Interviewer: The target is a bacterial muconolactone isomerase domain-containing protein: MHFMVINRTRPDLTAAQYQELGKLAEAFYTAPPAGIRLHSDWAAADGSGTYAILEAESLDLLEQVQTPFRPFVAMENIQVRPLSGWRK

The starting antibody Fv, numbered sequentially along each chain, is: VH: QVQLVQSGAEVKKPGSSVKVSCKASGYTSNNLIISWVRQAPGQGLEYLGIIDTAEDYINYNEKFKGRVTITADKSTSTAYMELSSLRSEDTAVYYCARGFHIFPGFISPLVVWGQGTMVTVSS VL: DVVMTQSPLSLPVTLGQPASISCRSSQSLLDSNGNTNLYWFQQRPGQSPRRLIYKVSNQSSGVPDRFSGSGSGTDFTLKISRVEAEDVGVYYCMQGLELPFTFGQGTKLEIK

Here is the predicted structure of the unmutated complex.
Amino acid sequence: MHFMVINRTRPDLTAAQYQELGKLAEAFYTAPPAGIRLHSDWAAADGSGTYAILEAESLDLLEQVQTPFRPFVAMENIQVRPLSGWRK
Amino acid sequence: QVQLVQSGAEVKKPGSSVKVSCKASGYTSNNLIISWVRQAPGQGLEYLGIIDTAEDYINYNEKFKGRVTITADKSTSTAYMELSSLRSEDTAVYYCARGFHIFPGFISPLVVWGQGTMVTVSS
Amino acid sequence: DVVMTQSPLSLPVTLGQPASISCRSSQSLLDSNGNTNLYWFQQRPGQSPRRLIYKVSNQSSGVPDRFSGSGSGTDFTLKISRVEAEDVGVYYCMQGLELPFTFGQGTKLEIK
Repeated sequence: MHFMVINRTRPDLTAAQYQELGKLAEAFYTAPPAGIRLHSDWAAADGSGTYAILEAESLDLLEQVQTPFRPFVAMENIQVRPLSGWRK
Repeated sequence: QVQLVQSGAEVKKPGSSVKVSCKASGYTSNNLIISWVRQAPGQGLEYLGIIDTAEDYINYNEKFKGRVTITADKSTSTAYMELSSLRSEDTAVYYCARGFHIFPGFISPLVVWGQGTMVTVSS
Repeated sequence: DVVMTQSPLSLPVTLGQPASISCRSSQSLLDSNGNTNLYWFQQRPGQSPRRLIYKVSNQSSGVPDRFSGSGSGTDFTLKISRVEAEDVGVYYCMQGLELPFTFGQGTKLEIK
């Protein structure tokens, strides 16, 4: 399954909270969980958030992976599909 | 997993150039940050420069005085380092190392390292 | 360039004993975002460097808990609570505040 994930860092995080978010993000980028594949990520030009295209084996798995981040980051998952023009 | 695979060992004559490649695999993103570091035999680590394709940014260590050129091909997730006007003291293992943009305003440098490319400069 | 100075340069240790490596920078490594840009790397014999610690005290993924970092301003320490045989190698501190990034001279850890 493919998802577009919209990430927005919550306002008024403390320095300690930013440090914890940094550790979680570091672990994700350097050792991605099994069943998750990041295709691309983008930052909003105004710095308001990030956008990612990823594959996950299931929505439940994606939500489990996201759970540690939710105290720090508002996340919206939009299921997407590649544009093909034709169906098989 | 995230991996960096470098091109093979090279033997070069003084005055020539070498171009080392560094291919990222296991995770491909438009946020490619590659640093280049070298290590002469029995010596410490020396930083050559960095390319950040997300920020369209390149920086070189001025110690090399324009002899280093760093480029990237986003379509193949490959970075290149070219060192020109080679001297015997350029004999070293050349490493690439990948950083990541973690979130806006936060960069984690030199997280994953390539296997190294031995460049030998001899007459 | 920021100068990084390590001490000691050679560190013989007995297996199972603690080890401590010092690193000093020629200027503060604190940036405008409140991050201190001090990193530690391990290079085992015949291998590529491996990042152990980022931003003074944070363990990189897969790094054993026996490795810890501390310090502030210009003075930093890497500690190994109990040295194991696989810890043999050269340890480097690095500043990531200003380009070019610069490394300490390295500390060679050996089992005596």

All structures and binding outcomes here are predictions, with no measurements behind them.

Is the heavy-chain Y27->I + N30->D mutant an improvement or a regression over the starting template?

Designer: A predicted regression. Heavy-chain Y27 rests against target Y29 and L38, while N30 touches target W42 and hydrogen-bonds to the D41 backbone. The isoleucine finds no lasting partner, and the aspartate only grazes target H39. An acid near target D41 may be unwelcome, but the swaps aren't separated.

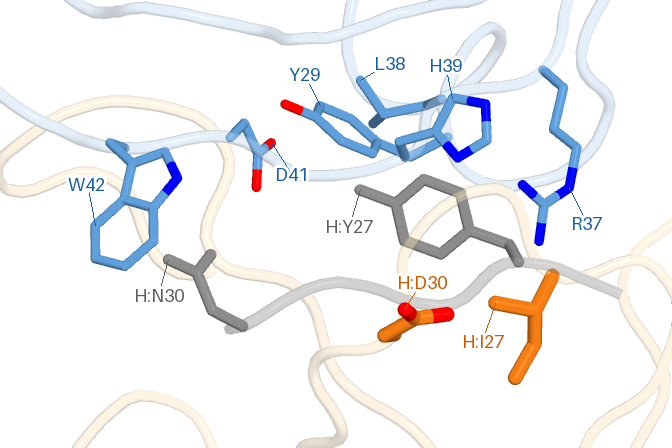
Heavy-chain Y27->I + N30->D, with old side chains gray, new ones orange, and target residues including Y29, L38 and D41 blue. In every panel, a dashed line is a polar contact in that particular model; only those that persist from model to model count as bonds in the text.

Interviewer: Suppose heavy-chain V111->W were present. Would this become a poorer binder?

Designer: Yes, a poorer one in the prediction. This CDR-H3 valine touches target T30, and tryptophan reaches target Y29 as well. The added contact leaves the decline unexplained.

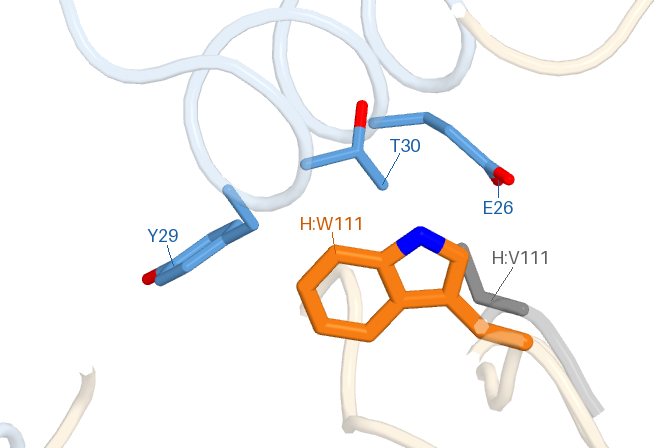
Heavy-chain V111->W beside target E26, Y29 and T30.

Interviewer: Is heavy-chain N30->W + I102->R predicted to strengthen or weaken binding?

Designer: To weaken it greatly. In the template, heavy-chain N30 meets target D41 and W42, and I102 lies against target A25 and Y29. The mutant can't be placed reliably. A charge on that nonpolar helix patch could be costly, as could the bulky tryptophan.

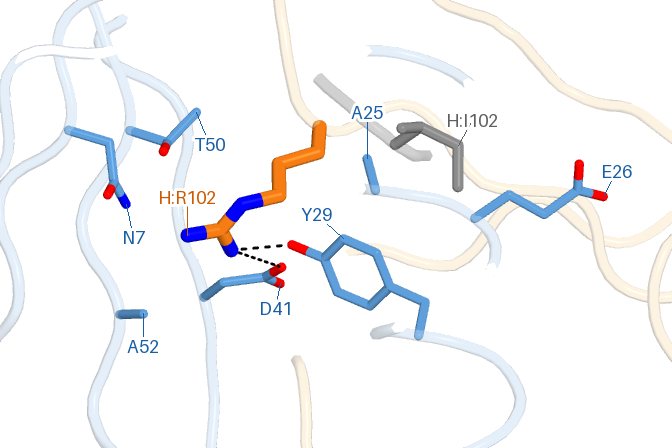
Heavy-chain I102->R among target residues including A25, E26 and Y29.

Interviewer: If heavy-chain F103->D were made, would binding suffer?

Designer: Yes, predicted binding suffers. The CDR-H3 phenylalanine covers target L21 and G22, whereas aspartate merely brushes target T9 and Y18. Glycine leaves room for a ring to lie against the helix, and a short, charged side chain is probably a poor substitute.

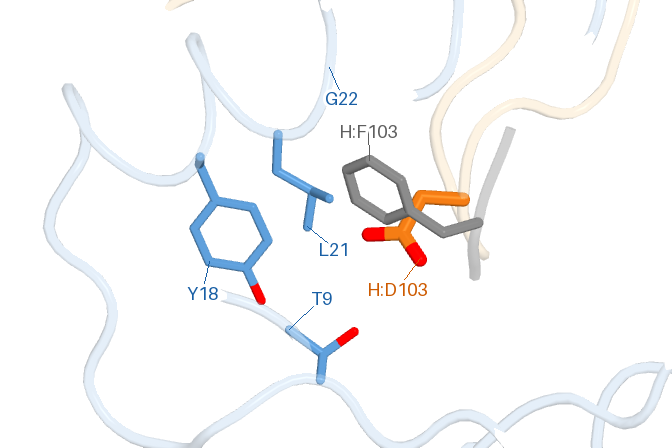
Heavy-chain F103->D with target T9, Y18, L21 and G22.

Interviewer: Is heavy-chain H101->L a gain-of-affinity swap?

Designer: No, it reduces computed affinity. The histidine hardly reaches target Y29, and the mutant's placement is uncertain, so contacts offer no explanation. Perhaps histidine helps shape CDR-H3.

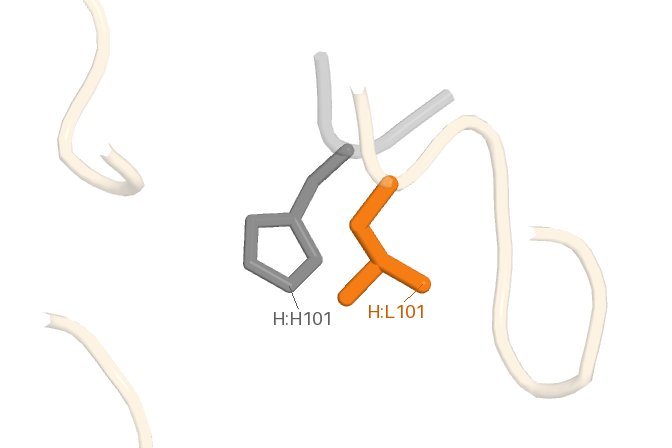
Heavy-chain H101->L, with no target residue near enough to draw.

Interviewer: Is heavy-chain F106->Y an improvement or a regression in binding?

Designer: A predicted improvement, and it becomes the template. The phenylalanine in CDR-H3 has no stable contact with the target. Tyrosine settles against target G22 and E26 and hydrogen-bonds to E26. Its hydroxyl plausibly gives the ring a foothold beside that acid.

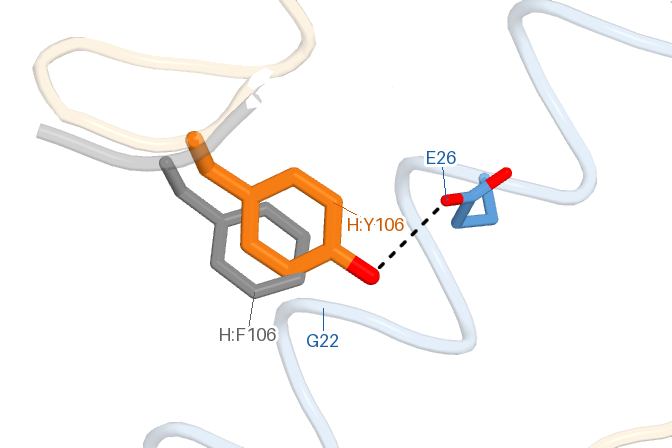
Heavy-chain F106->Y beside target G22 and E26.

Interviewer: Suppose it also carried heavy-chain G26->R + P104->D. Would it bind more poorly?

Designer: Yes, it is expected to. Heavy-chain position 26 has no consistent partner either way. The proline sits on target T50, while aspartate only skims target G47, and two CDR-H1 contacts disappear. Losing proline's rigidity may matter, but so may losing glycine's flexibility.

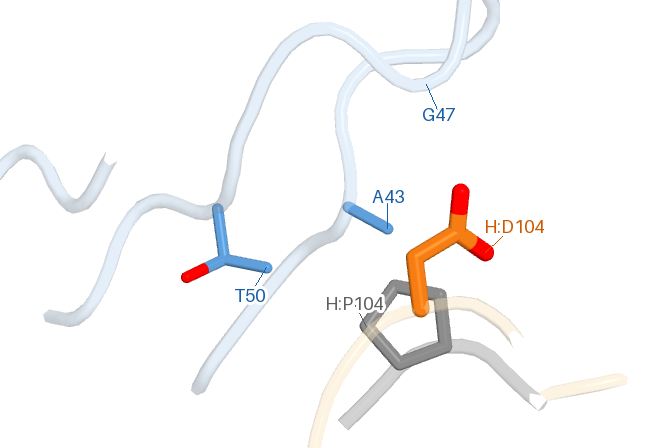
Heavy-chain P104->D with target A43, G47 and T50.

Interviewer: Is heavy-chain I102->L + light-chain Y54->Q predicted to strengthen or weaken binding?

Designer: To strengthen it, so both swaps join the template. Leucine keeps isoleucine's contacts with target A25, E26 and Y29 and adds G22. In the light-chain framework, glutamine hydrogen-bonds to target E26, where tyrosine simply leans on it. Heavy-chain V2 also gains a backbone hydrogen bond with target T30. A closer fit and a polar partner could both help, though neither swap can claim the credit alone.

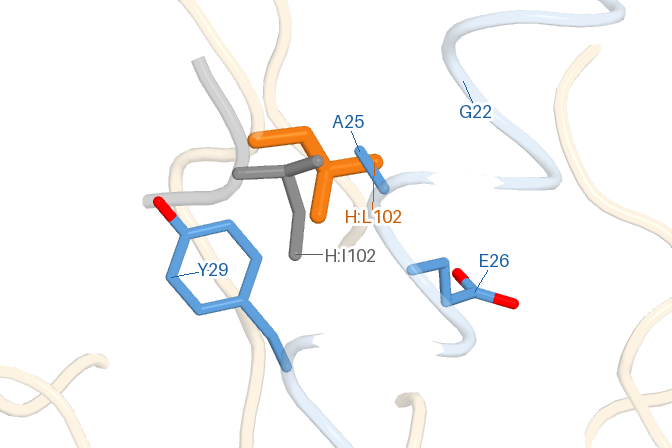
Heavy-chain I102->L against target G22, A25, E26 and Y29.

Interviewer: If heavy-chain Y27->A + N30->T were made, would binding suffer?

Designer: No, predicted binding holds steady, and the template stays. Here heavy-chain Y27 touches target P32 and L38, and N30 touches target S40. Neither replacement keeps a lasting contact, which suggests that these CDR-H1 contacts are dispensable in this template.

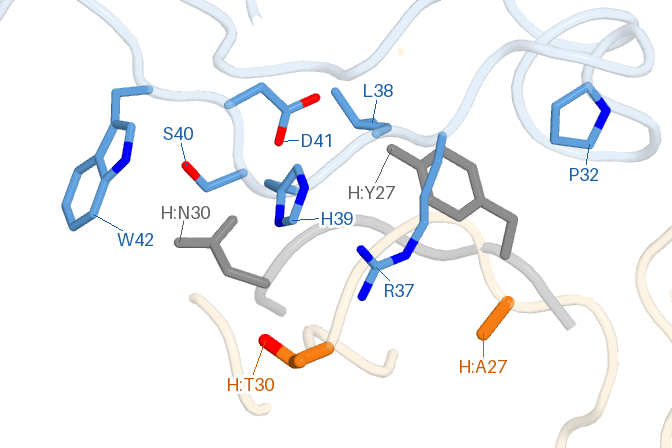
Heavy-chain Y27->A + N30->T near target residues including P32, L38 and S40.

Interviewer: Does heavy-chain N30->T + light-chain P100->S bring a gain of affinity?

Designer: No, computed affinity is about unchanged, and neither swap is kept. Threonine again gives up target S40. Light-chain position 100, in CDR-L3, has no regular target partner with either residue.

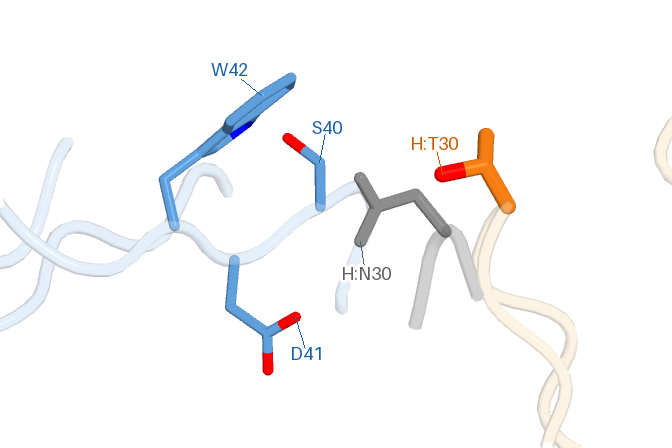
Heavy-chain N30->T beside target S40, D41 and W42.

Interviewer: Is heavy-chain F103->D + light-chain Q54->Y an improvement or a regression?

Designer: A large predicted regression. It removes the ring lying on target Y18, L21 and G22, along with the glutamine bonded to target E26. The new arrangement is too uncertain to describe. The aspartate is already unfavorable alone in the starting design, so it probably contributes.

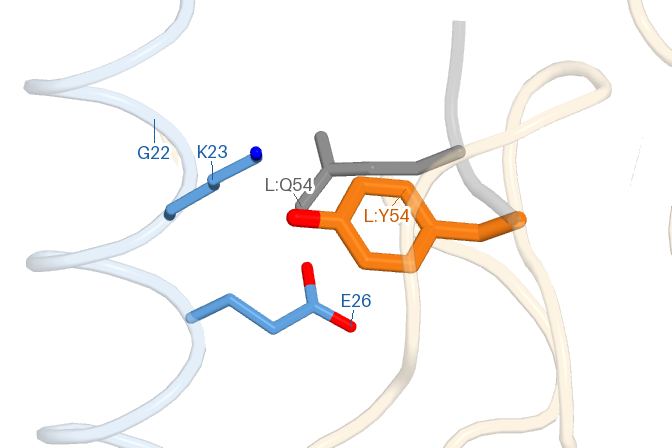
Light-chain Q54->Y with target G22, K23 and E26.

Interviewer: Suppose heavy-chain Y57->K + light-chain P100->S were present. Would this be a poorer binder?

Designer: No, a better one as modelled, and both swaps enter the template. Neither position holds onto the target before or after, so contacts don't account for the gain. The serine's earlier appearance in a neutral pair points toward the CDR-H2 lysine, without isolating it.

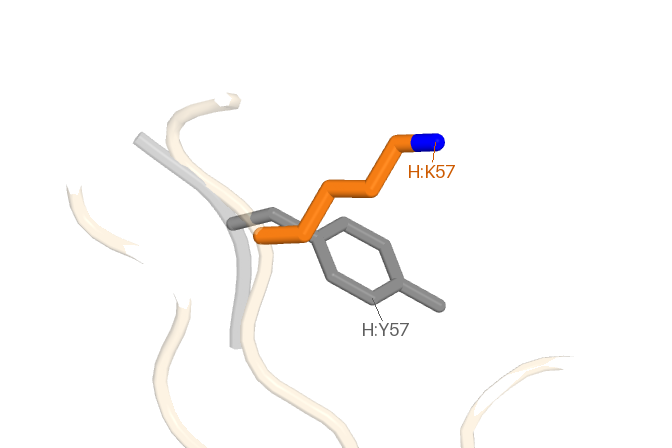
Heavy-chain Y57->K, with no target residue within drawing range.

Interviewer: Is heavy-chain H101->R + light-chain Q54->Y predicted to strengthen or weaken binding?

Designer: To weaken it sharply. Arginine, like histidine, scarcely meets target Y29. Tyrosine loses glutamine's hydrogen bond to target E26 and only skims the helix. Heavy-chain Y106 also leaves target G22, and the light-chain K55 backbone lets go of target Q19. The grip on this helix seems to loosen, through either swap or both.

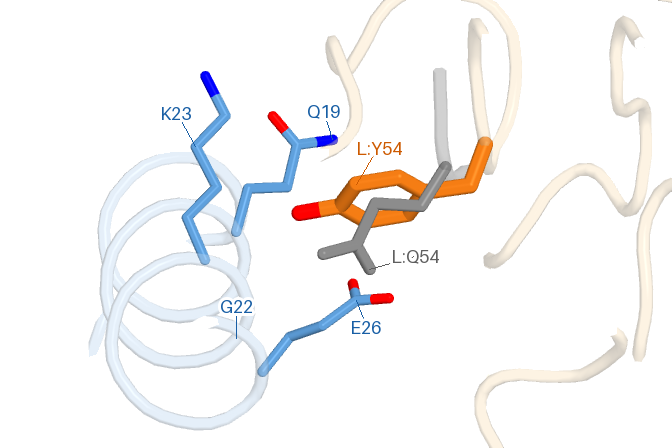
Light-chain Q54->Y near target Q19, G22, K23 and E26.

Interviewer: If heavy-chain S108->D were made, would binding suffer?

Designer: Yes, predicted binding suffers badly. The CDR-H3 serine hydrogen-bonds to target E26, and aspartate puts a negative charge next to that same acid. Heavy-chain V111 also loses target T30. Trading a hydrogen-bond donor for charge repulsion is the likely cause, and here a single swap is responsible.

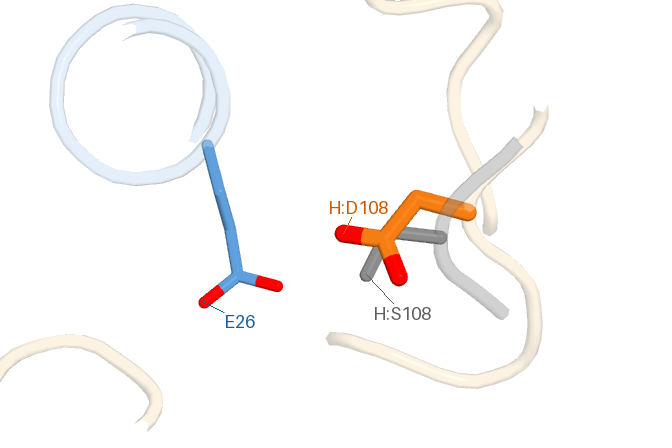
Heavy-chain S108->D beside target E26.

Interviewer: Is heavy-chain Y27->A + L102->N a gain-of-affinity pair?

Designer: No, it greatly reduces expected affinity. Alanine gives up tyrosine's contact with target R37. Asparagine keeps target A25 and E26 and hydrogen-bonds to the G22 backbone, but loses Y29. Light-chain hydrogen bonds to target Q19 and E26 vanish too. Since the alanine is tolerated in an earlier pair, suspicion falls on putting a polar amide in leucine's nonpolar seat.

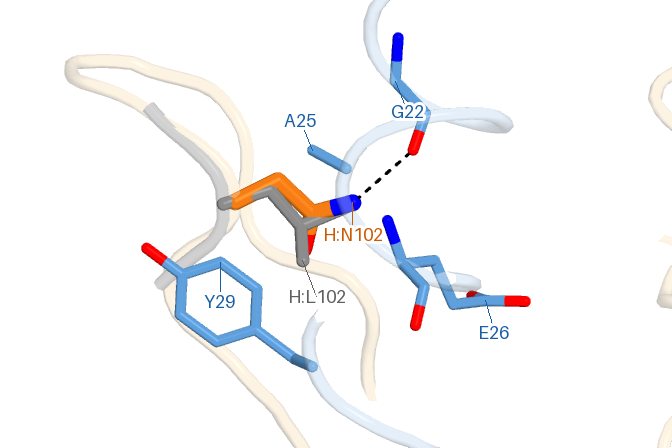
Heavy-chain L102->N against target G22, A25, E26 and Y29.

Interviewer: Is heavy-chain L102->I + light-chain Q54->Y an improvement or a regression?

Designer: A large regression in predicted binding. Both positions return to their starting residues. Isoleucine loses target G22 and E26, tyrosine rests on E26 without the hydrogen bond, and heavy-chain V2 releases target T30. Heavy-chain Y106 regains a hydrogen bond to target E26 that the template no longer has, but this doesn't compensate. The reversal supports leucine and glutamine as a pair, still without separating them.

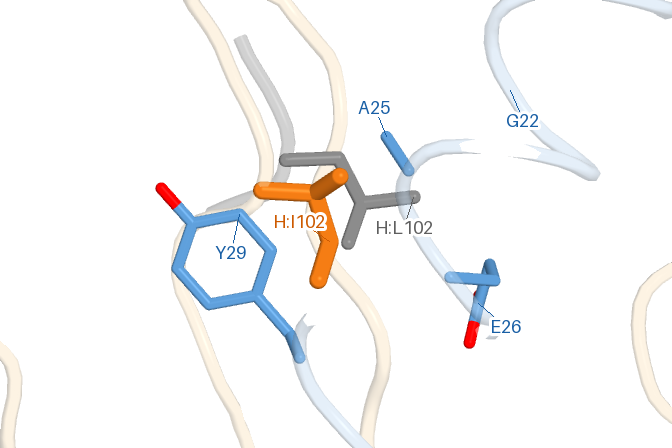
Heavy-chain L102->I with target G22, A25, E26 and Y29.

Interviewer: Suppose heavy-chain L102->Y were present. Would the binder be poorer?

Designer: Yes, poorer by prediction. Tyrosine keeps target A25, E26 and Y29 and hydrogen-bonds to E26, but loses G22. Meanwhile heavy-chain F103 slips off target G22, heavy-chain S108 loses its bond to target E26, and heavy-chain V111 leaves target T30. The larger ring appears to make its own bond at its neighbors' expense.

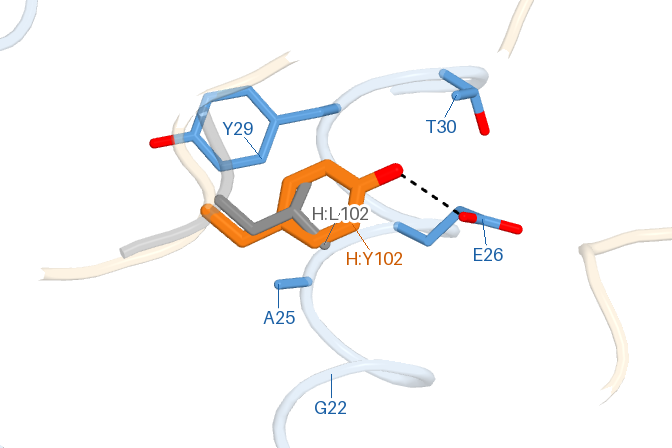
Heavy-chain L102->Y among target G22, A25, E26, Y29 and T30.

Interviewer: Which design comes out best overall?

Designer: The template carrying heavy-chain Y57->K + I102->L + F106->Y and light-chain Y54->Q + P100->S. It is predicted to bind far better than the start, and its interface is modelled with confidence. Its sequence is: VH: QVQLVQSGAEVKKPGSSVKVSCKASGYTSNNLIISWVRQAPGQGLEYLGIIDTAEDKINYNEKFKGRVTITADKSTSTAYMELSSLRSEDTAVYYCARGFHLFPGYISPLVVWGQGTMVTVSS VL: DVVMTQSPLSLPVTLGQPASISCRSSQSLLDSNGNTNLYWFQQRPGQSPRRLIQKVSNQSSGVPDRFSGSGSGTDFTLKISRVEAEDVGVYYCMQGLELSFTFGQGTKLEIK

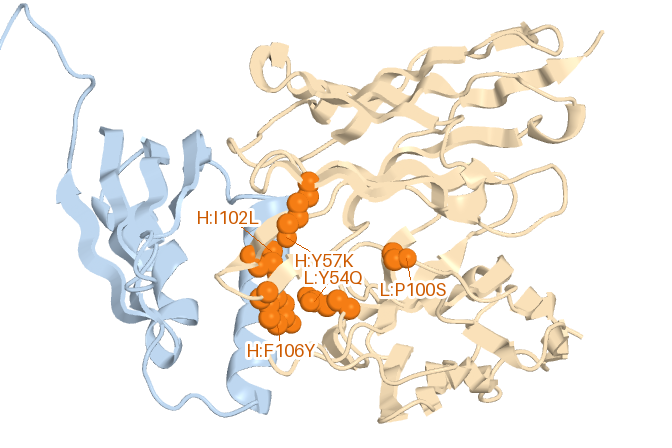
The whole final complex, with the target pale blue, the binder pale orange, and side chains that differ from the start as orange spheres.

Interviewer: What does this target want from a binder?

Designer: The predictions favor nonpolar CDR-H3 side chains fitted along the target helix from Y18 to T30. That means a ring at heavy-chain 103 over target Y18, L21 and G22, and leucine at heavy-chain 102 spanning target G22 to Y29. Tyrosine is preferred to phenylalanine at heavy-chain 106, and valine to tryptophan at 111. Heavy-chain H101 and P104 look worth keeping, while Y27 and N30 tolerate some change.

They also favor surrounding target E26 with complementary partners: a salt bridge from light-chain R51, and hydrogen bonds from heavy-chain S108 and light-chain Q54 and S60. CDR-L2 adds hydrogen bonds to target Q19, though no swap tests that loop or light-chain R51.

They disfavor an acid beside target E26 or in place of heavy-chain F103, and mutants with charged, polar or bulkier residues at heavy-chain 102 all fare worse. An extra contact is no guarantee of better predicted binding, especially when neighboring residues lose theirs.